The surface covered by this antibody Fv lies on a PemK/MazF family toxin from a type II toxin-antitoxin system of Phascolarctobacterium. It comprises a helix bearing several charged side chains, the C-terminal tail that follows it, and a neighbouring loop.

Target sequence: MVIKKWQIYTLNLNPVIGSEQSGTRPAIVVSSNSVNHLHQVTILPITSVKTVNPTIYPNEVYLPKEASHLSKDSIVLAHQIRTIDKRRLMTFVGTLTDEKLTAQITEAIAYQLGE

Starting Fv: VH: QVQLTESGPGLVAPSQSLSITCTVSGFPLTIYNIHWVRQPPGKGLEWLVVIKNSGRKIYNSALKSRLSISKDNSKSQVFLKMNSLQTDDTAMYYCARHKLLGYWGQGTTLTVSS VL: DIELTQSPATLSVTPGDSVSLSCRASQSVKFYLHWYQQKSHESPRLLIKYTDDLLSGIPSRFSGSGSGTDFTLSINSVETEDFGMYFCQQSKSGRLTFGGGTKLEIK

This is the structural model for those sequences.
């Protein structure tokens, strides 16, 4: 299975500790394609929007369902960045191609990392 | 309720130093970046500097030798210093919150007069 | 640094006219171009982010377009509250820059 940057998969994040994002949920691949051929990829978990007008922090990105191919509007969580074994990846959902959104995700990662 | 408030000396003589403070409320400085922007009377906006959530700083390249910025996260305050003031440093000085400079203070006026 | 050139410097119009304000970048900023309005004695107000995304509460008569180096802010049927200064700003670089501004004034 060829894994590419900006692809969205479902995956199981367990086991986890504390406030780490857990459970089976969608995630977006953010690692470079130059390294995605190895055994591991880096992902950001995605959670569904729960409230009207949610607060979106600088390390998060609002992700409309139309752009993500998910059933609900969602939030990408750069503060939950994780490198995982490809065997955690389950179902391919779609690819994020909107350059304004991929740029915002890149900015959110930079905020998380202090850049 | 996000709020930014600038405070400074108002009037300063040439060759002196400016010290101005941006006091913020409604958000933590450990997450959000703060920018300084100035506007001379009747003129456009000039970006001066950012202090990032991490404490990293990026300065306007033309002013770098005269500017310094620092912050106190626990006091929710950001401090801008500018040395060797000239009359053309007369301007309104604003602090603003990144992302995308969506929140601005009301500004504080600096007049540099001989 | 990335220089932004706004034109014209001043637009004199009658309410109801439609106008376009230009912002040209010295190098590509892709879509990292934002527009601000500043009314007399007020702080700047972000109107449009990422070329064409209107902020909440901004009237639909405002729109943005362009890409790369050439950008336009359009106001369809100018209203009296729209008079003031308009600035473009790029965030492609870590060093932000503003355009020189366009004054929209009543004819």
């Amino acid at each position: 299975m060829v894994i590419k940057k900006w692809q969205i998969y479902t995956l199981n994040l367990n086991p986890v500790i504390g406030s780490e994002q857990s459970g089976t949920r969608p995630a977006i691949v953010v690692s470079s394609n130059s390294v995605n051929h190895l055994h591991q990829v880096t992902i950001l978990p995605i959670t569904s929007v729960k409230t009207v007008n949610p607060t979106i922090y600088p390390n998060e990105v609002y992700l409309p369902k139309e752009a993500s191919h998910l059933s609900k509007d969602s939030i990408v969580l750069a503060h939950q960045i994780r490198t995982i074994d490809k065997r955690r990846l389950m179902t391919f959902v779609g690819t994020l191609t909107d350059e304004k959104l991929t740029a915002q995700i890149t900015e959110a990662i930079a905020y998380q990392l202090g850049e | 309720q996000v709020q930014l408030t600038e405070s400074g000396p108002g009037l300063v003589a040439p060759s002196q130093s400016l010290s101005i403070t941006c006091t913020v409320s409604g958000f933590p400085l450990t997450i959000y970046n703060i920018h300084w922007v100035r506007q001379p009377p009747g003129k456009g906006l000039e970006w001066l500097v950012v202090i990032k959530n991490s404490g990293r700083k990026i300065y306007n390249s033309a002013l770098k030798s005269r500017l310094s910025i620092s912050k106190d996260n626990s006091k929710s305050q950001v401090f801008l210093k500018m040395n060797s003031l000239q009359t053309d440093d007369t301007a309104m000085y604003y602090c603003a919150r990144h992302k995308l400079l969506g929140y601005w203070g009301q500004g504080t006026t600096l007049t540099v007069s001989s | 640094d990335i220089e932004l050139t706004q034109s014209p410097a001043t637009l004199s119009v009658t309410p109801g006219d439609s106008v376009s304000l230009s912002c040209r970048a010295s190098q590509s900023v892709k879509f990292y171009l934002h527009w601000y309005q500043q009314k007399s004695h007020e702080s700047p107000r972000l109107l449009i982010k990422y070329t064409d995304d209107l902020l909440s509460g901004i009237p639909s008569r405002f729109s943005g377009s362009g890409s790369g180096t050439d950008f336009t802010l359009s106001i369809n049927s100018v209203e009296t509250e729209d008079f003031g200064m308009y600035f473009c700003q790029q965030s492609k670089s870590g060093r932000l820059t503003f355009g020189g501004g366009t004054k929209l004034e009543i004819k």

All structures and binding outcomes described here are computed, not measured. Residues are numbered sequentially along each chain, and those without a heavy-chain or light-chain label belong to the target. Initially, the light chain meets the helix between Glu99 and Glu107, while the heavy chain covers Pro58, Tyr111, Gly114 and Glu115. Each step is compared with the template, the best design so far.

The first step combines heavy-chain I31M with light-chain Y50R. The isoleucine rests against Pro58, and the tyrosine lies along Lys100 and Gln104 while hydrogen-bonding to Glu107. Predicted affinity is higher, and this design becomes the template. The methionine reaches Tyr57, the arginine keeps the Lys100 and Gln104 contacts but not the Glu107 bond, and light-chain Lys30 gains a salt bridge to Glu99. A flexible thioether may suit the aromatic ring, although neither substitution is isolated.

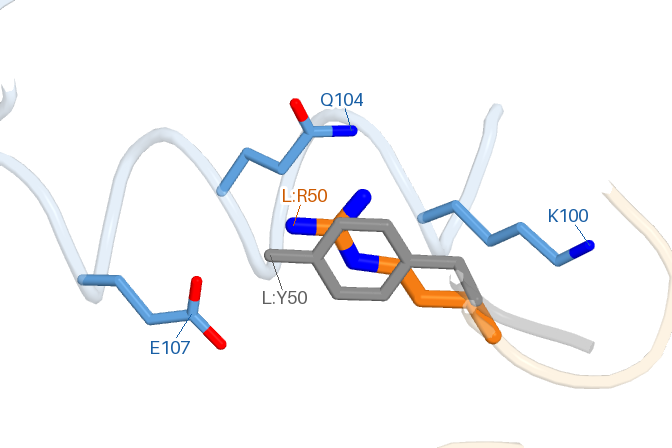
Light-chain Y50R beside Lys100, Gln104 and Glu107, with the old side chain gray, the new one orange and target residues blue. In every panel, a dashed line is a polar contact in that particular model; the text follows the consensus of the predictions, so the two can differ.

Heavy-chain N53H/S54T/K99R replaces an asparagine lying against Tyr111, a serine grazing Gly114 and a lysine grazing Pro58. The set is predicted to be tolerated, with no clear gain, so the template stands. The histidine hydrogen-bonds to the Tyr111 backbone and the threonine sits closer against Gly114. These gains may be offset as heavy-chain Lys52 loses Glu115 and heavy-chain His98 leaves Tyr111.

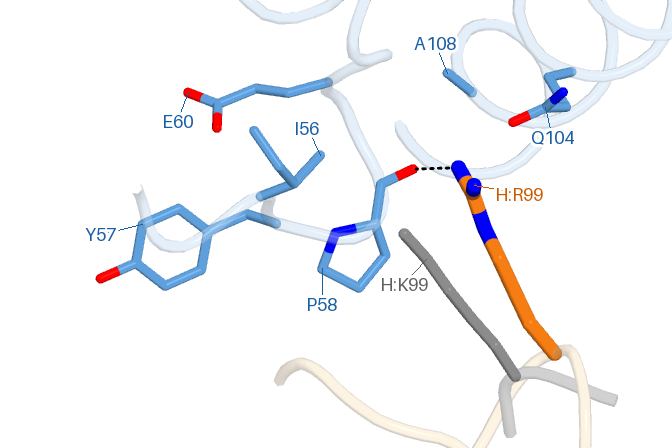
Heavy-chain K99R with Tyr57, Pro58 and Gln104.

Next, heavy-chain M31Q/Y32L accompanies light-chain R50Y, altering the side chains that touch Tyr57, Pro58 and the Lys100/Gln104 pair, respectively. The variant is predicted to bind more weakly and is dropped. The restored tyrosine regains Glu107 and the glutamine makes a backbone hydrogen bond with Tyr111, but neither new heavy-chain residue holds the Tyr57–Pro58 loop. Losing that nonpolar contact, along with the Glu99 salt bridge, plausibly explains the decline.

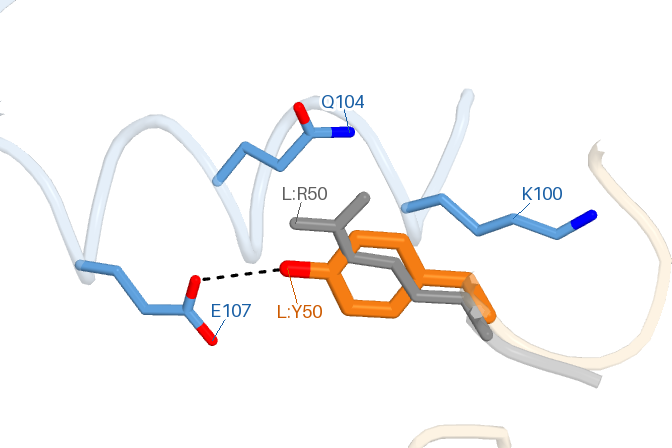
Light-chain R50Y with Lys100, Gln104 and Glu107.

Heavy-chain N53H/S54T/R56K revisits the positions beside Tyr111 and Gly114 and also replaces an arginine that forms a salt bridge and hydrogen bond with Glu115. This combination is predicted to boost binding and is carried forward. The histidine and threonine repeat their earlier contacts, and the lysine hydrogen-bonds to the Gly114 backbone. Since the bonds to Glu115 are lost, a close backbone fit may matter more here than charge pairing.

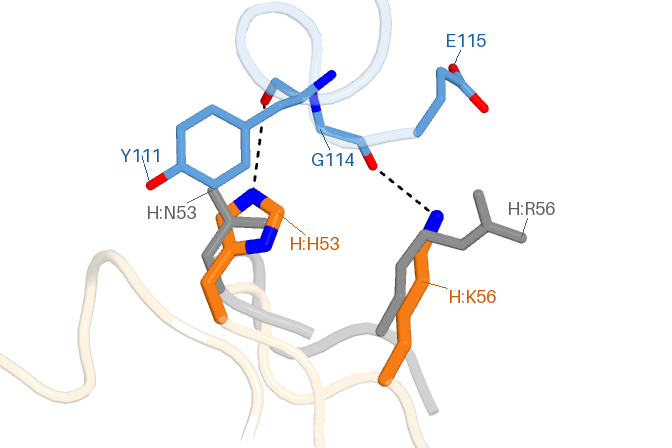
Heavy-chain R56K and N53H with Tyr111, Gly114 and Glu115.

The following step joins heavy-chain K99N to light-chain F31D/R50H. The lysine has no steady partner, the phenylalanine lies across Glu99, Lys100 and Ala103, and the arginine contacts Lys100 and Gln104. Predicted affinity is far lower, and the template is kept. No reliable bound arrangement emerges, but an aspartate would plausibly give up nonpolar contact while placing negative charge near Glu99.

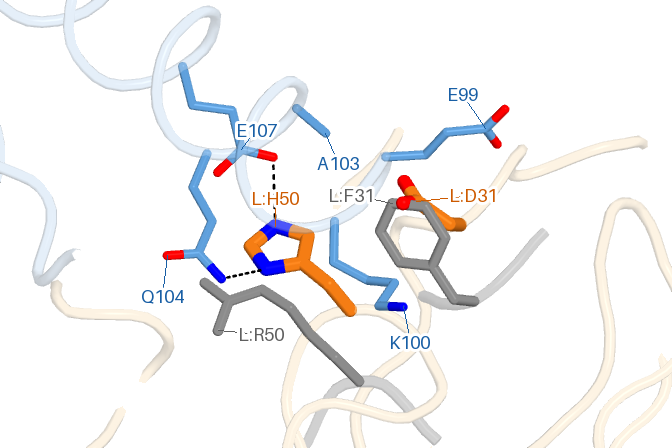
Light-chain R50H and F31D with Glu99, Lys100, Ala103 and Gln104.

Heavy-chain T54H and light-chain D53W replace the threonine against Gly114 and an aspartate salt-bridged to Lys100. The pair is predicted to be severely damaging and is discarded. Its placement on the target is uncertain, though tryptophan cannot preserve the charge pair and both new rings need more room.

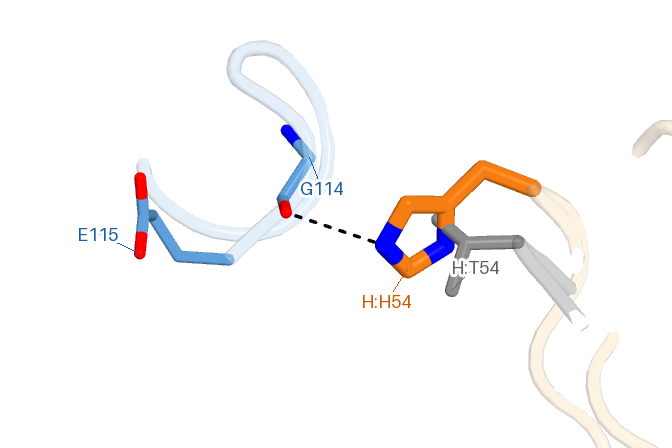
Heavy-chain T54H with Gly114 and Glu115.

In heavy-chain T30A/K99R with light-chain F31T, the threonine being replaced only brushes Tyr111, the lysine lacks a stable contact, and the phenylalanine covers Glu99, Lys100 and Ala103. The step is expected to reduce affinity sharply and is not retained. The complex cannot be modelled with confidence. Suspicion falls on the missing phenyl ring, since a small polar side chain would cover much less of the helix.

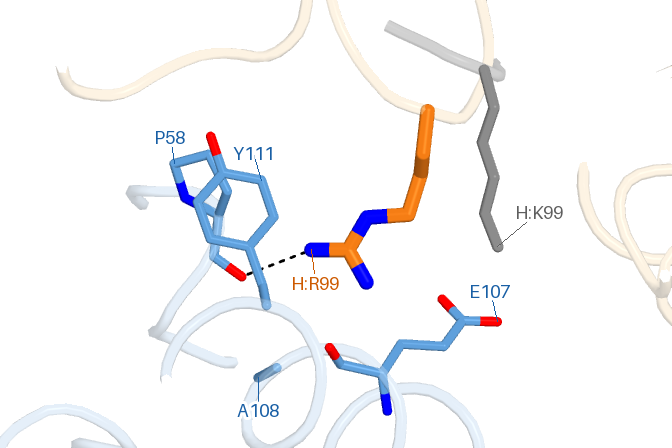
Heavy-chain K99R with Pro58, Glu107 and Tyr111.

Heavy-chain T54I/K99R is then paired with light-chain Y32D, changing the Gly114 contact, the unpartnered lysine and a tyrosine at the edge of Ala103 and Glu107. This is predicted to diminish binding, leaving the template in place. The isoleucine still meets Gly114, and both heavy-chain Arg99 and light-chain Arg50 form salt bridges with Glu107. However, the new aspartate also lies near Glu107, and its repulsion, with the lost Glu99 bridge and Gly114 hydrogen bond, may outweigh those gains.

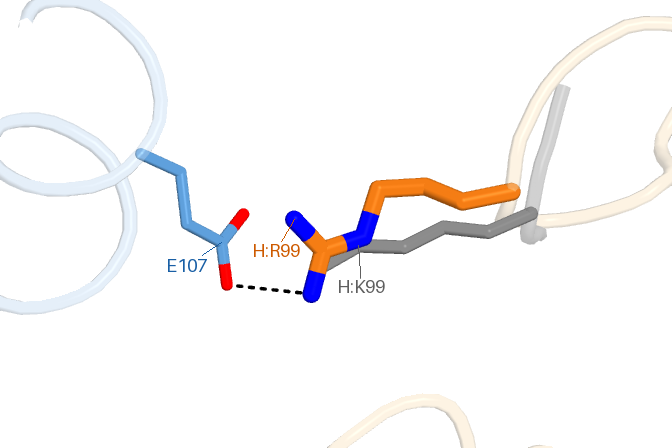
Heavy-chain K99R with Glu107.

Light-chain R50T/D52I/D53T alters the cluster around Lys100, where the arginine lies alongside and both aspartates form salt bridges. The variant is predicted to bind much more weakly and is set aside. No dependable binding geometry is obtained, perhaps because Lys100 loses its acidic partners and its long neighbouring side chain together.

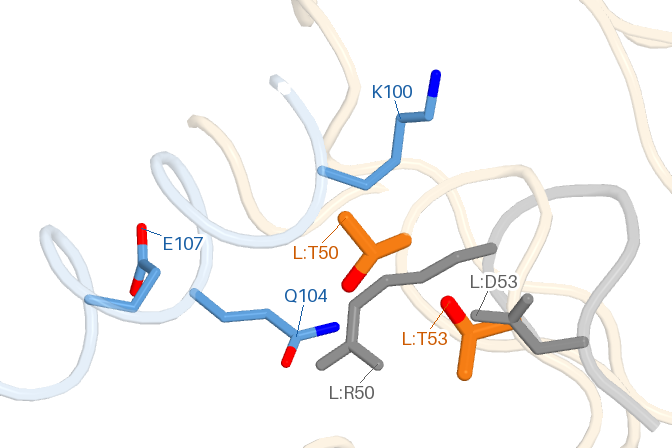
Light-chain R50T and D53T with Lys100, Gln104 and Glu107.

Heavy-chain Y32L/H53Y and light-chain K30L replace the tyrosine on Pro58, the histidine bonded to Tyr111 and the lysine paired with Glu99. Predicted affinity falls steeply, and the template is unchanged. With no trustworthy model of the complex, the cause is unresolved, although leucine cannot form the salt bridge and previously failed to hold Pro58.

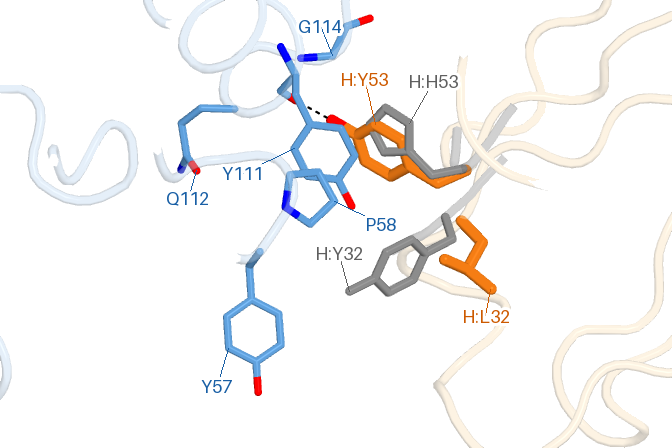
Heavy-chain H53Y and Y32L with Tyr57, Pro58 and Tyr111.

Heavy-chain K52R/T54H concerns the tail, where the lysine skims Glu115 and the threonine rests on Gly114. The substitutions are expected to reduce affinity and are not adopted. The arginine and histidine hydrogen-bond to the backbones of Glu115 and Gly114, respectively, but heavy-chain His53 and Lys56 lose their own backbone bonds. The larger side chains may therefore displace their neighbours.

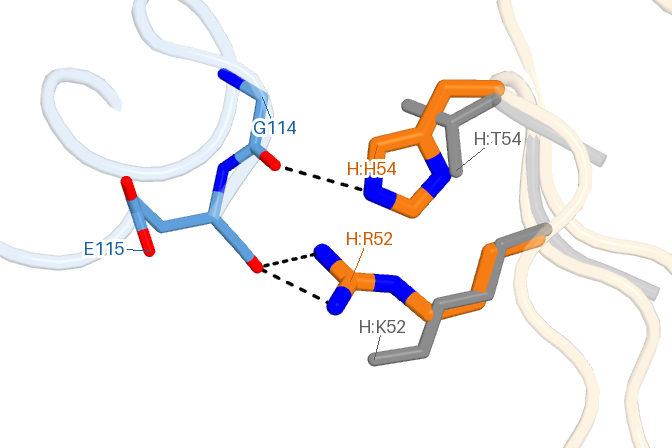
Heavy-chain T54H and K52R with Gly114 and Glu115.

Heavy-chain M31F/H53I is combined with light-chain F31E. The methionine touches Tyr57, both it and the histidine hydrogen-bond with Tyr111, and the phenylalanine lies on the helix. The set is predicted to be highly damaging and is abandoned. The binding mode is poorly defined, but isoleucine has no side-chain hydrogen-bonding group, and glutamate would bring like charge toward Glu99.

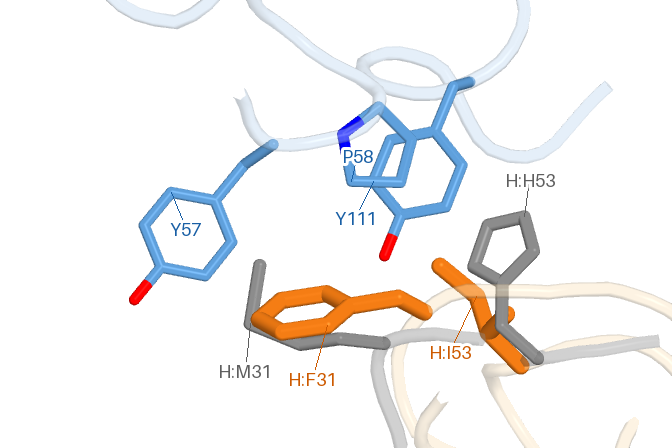
Heavy-chain M31F and H53I with Tyr57, Pro58 and Tyr111.

Heavy-chain T30A with light-chain R50Y/D52S replaces the threonine brushing Tyr111, the arginine along Lys100 and Gln104, and an aspartate bridged to Lys100. This step is predicted to be advantageous and supplies the new template. The alanine and tyrosine preserve their predecessors' contacts, the serine hydrogen-bonds to Lys100, and heavy-chain Lys56 loses its Gly114 bond. These changes do not readily explain the gain, but they suggest that a neutral partner for Lys100 suffices while light-chain Asp53 remains.

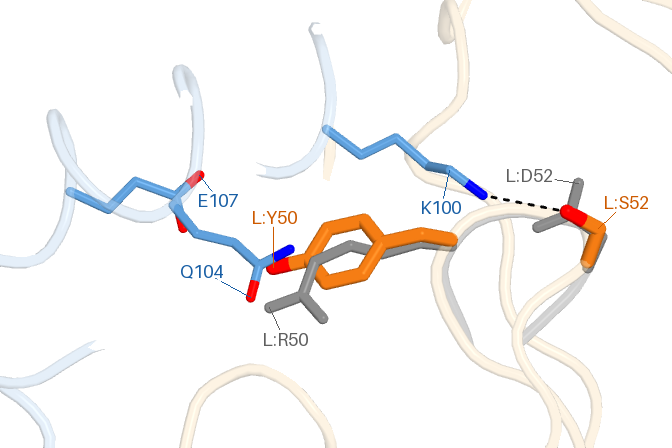
Light-chain R50Y and D52S with Lys100, Gln104 and Glu107.

Heavy-chain Y32H/H53Q and light-chain S52T alter the contacts with Pro58, Tyr111 and Lys100, respectively. Predicted affinity is much lower, so the template stays. The glutamine and threonine retain the existing hydrogen bonds, and light-chain Tyr32 and Tyr50 even gain contacts, but the new histidine only grazes Pro58 and Tyr111. Weakened ring stacking on the proline is a plausible cause, although the contacts hardly account for so large a loss.

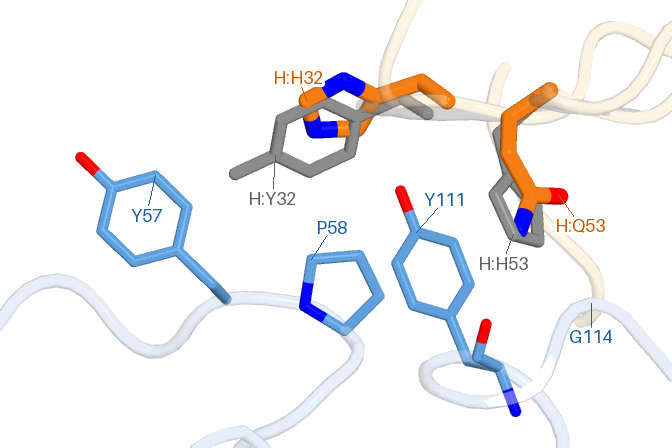
Heavy-chain H53Q and Y32H with Pro58, Tyr111 and Gly114.

Heavy-chain K99R/G102D with light-chain S91N replaces a lysine now salt-bridged to Glu107 and two residues without steady target contacts. Predicted affinity is essentially unchanged, and the template is retained. The arginine keeps the bridge, light-chain Tyr50 gains a hydrogen bond to Glu107, and the other new residues find no lasting partner, consistent with a conservative exchange.

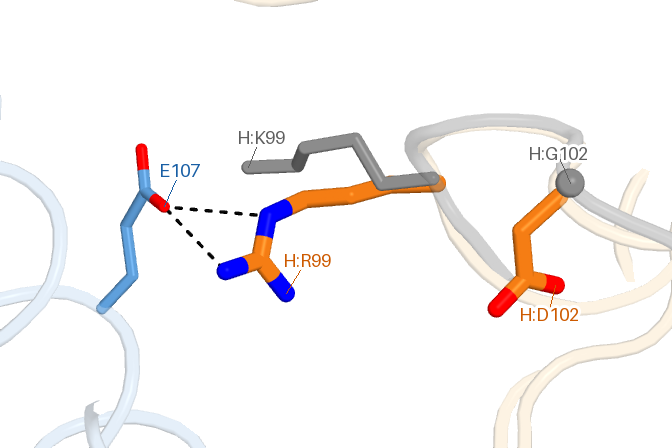
Heavy-chain K99R and G102D with Glu107.

The best design overall carries heavy-chain T30A/I31M/N53H/S54T/R56K and light-chain D52S, with light-chain position 50 returned to tyrosine. It is predicted to bind far more tightly than the starting Fv, and its modelled interface is moderately confident.

Final Fv: VH: QVQLTESGPGLVAPSQSLSITCTVSGFPLAMYNIHWVRQPPGKGLEWLVVIKHTGKKIYNSALKSRLSISKDNSKSQVFLKMNSLQTDDTAMYYCARHKLLGYWGQGTTLTVSS VL: DIELTQSPATLSVTPGDSVSLSCRASQSVKFYLHWYQQKSHESPRLLIKYTSDLLSGIPSRFSGSGSGTDFTLSINSVETEDFGMYFCQQSKSGRLTFGGGTKLEIK

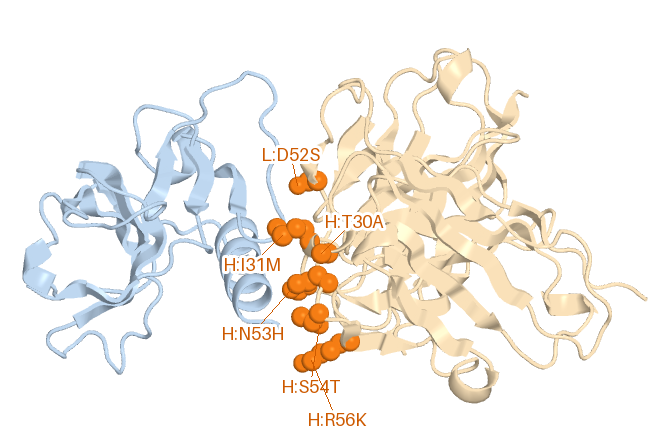
The final complex, with the target pale blue, the binder pale orange and side chains that differ from the start shown as orange spheres.

On the helix, the predictions favor an aromatic ring at light-chain 31 and tyrosine or arginine at light-chain 50, with aspartate at light-chain 53 and a small polar partner at light-chain 52 facing Lys100. Basic side chains at light-chain 30 and heavy-chain 99 complement Glu99 and Glu107. On the loop and tail, they favor heavy-chain Met31 against Tyr57, heavy-chain Tyr32 against Pro58, heavy-chain His53 bonded to the Tyr111 backbone and a compact heavy-chain Thr54 at Gly114. They disfavor acidic residues at light-chain 31 or 32, bulk at heavy-chain 54, removing both acidic partners of Lys100, and replacing heavy-chain Tyr32 or light-chain Phe31. Because substitutions were always made in groups, each of these preferences remains an inference.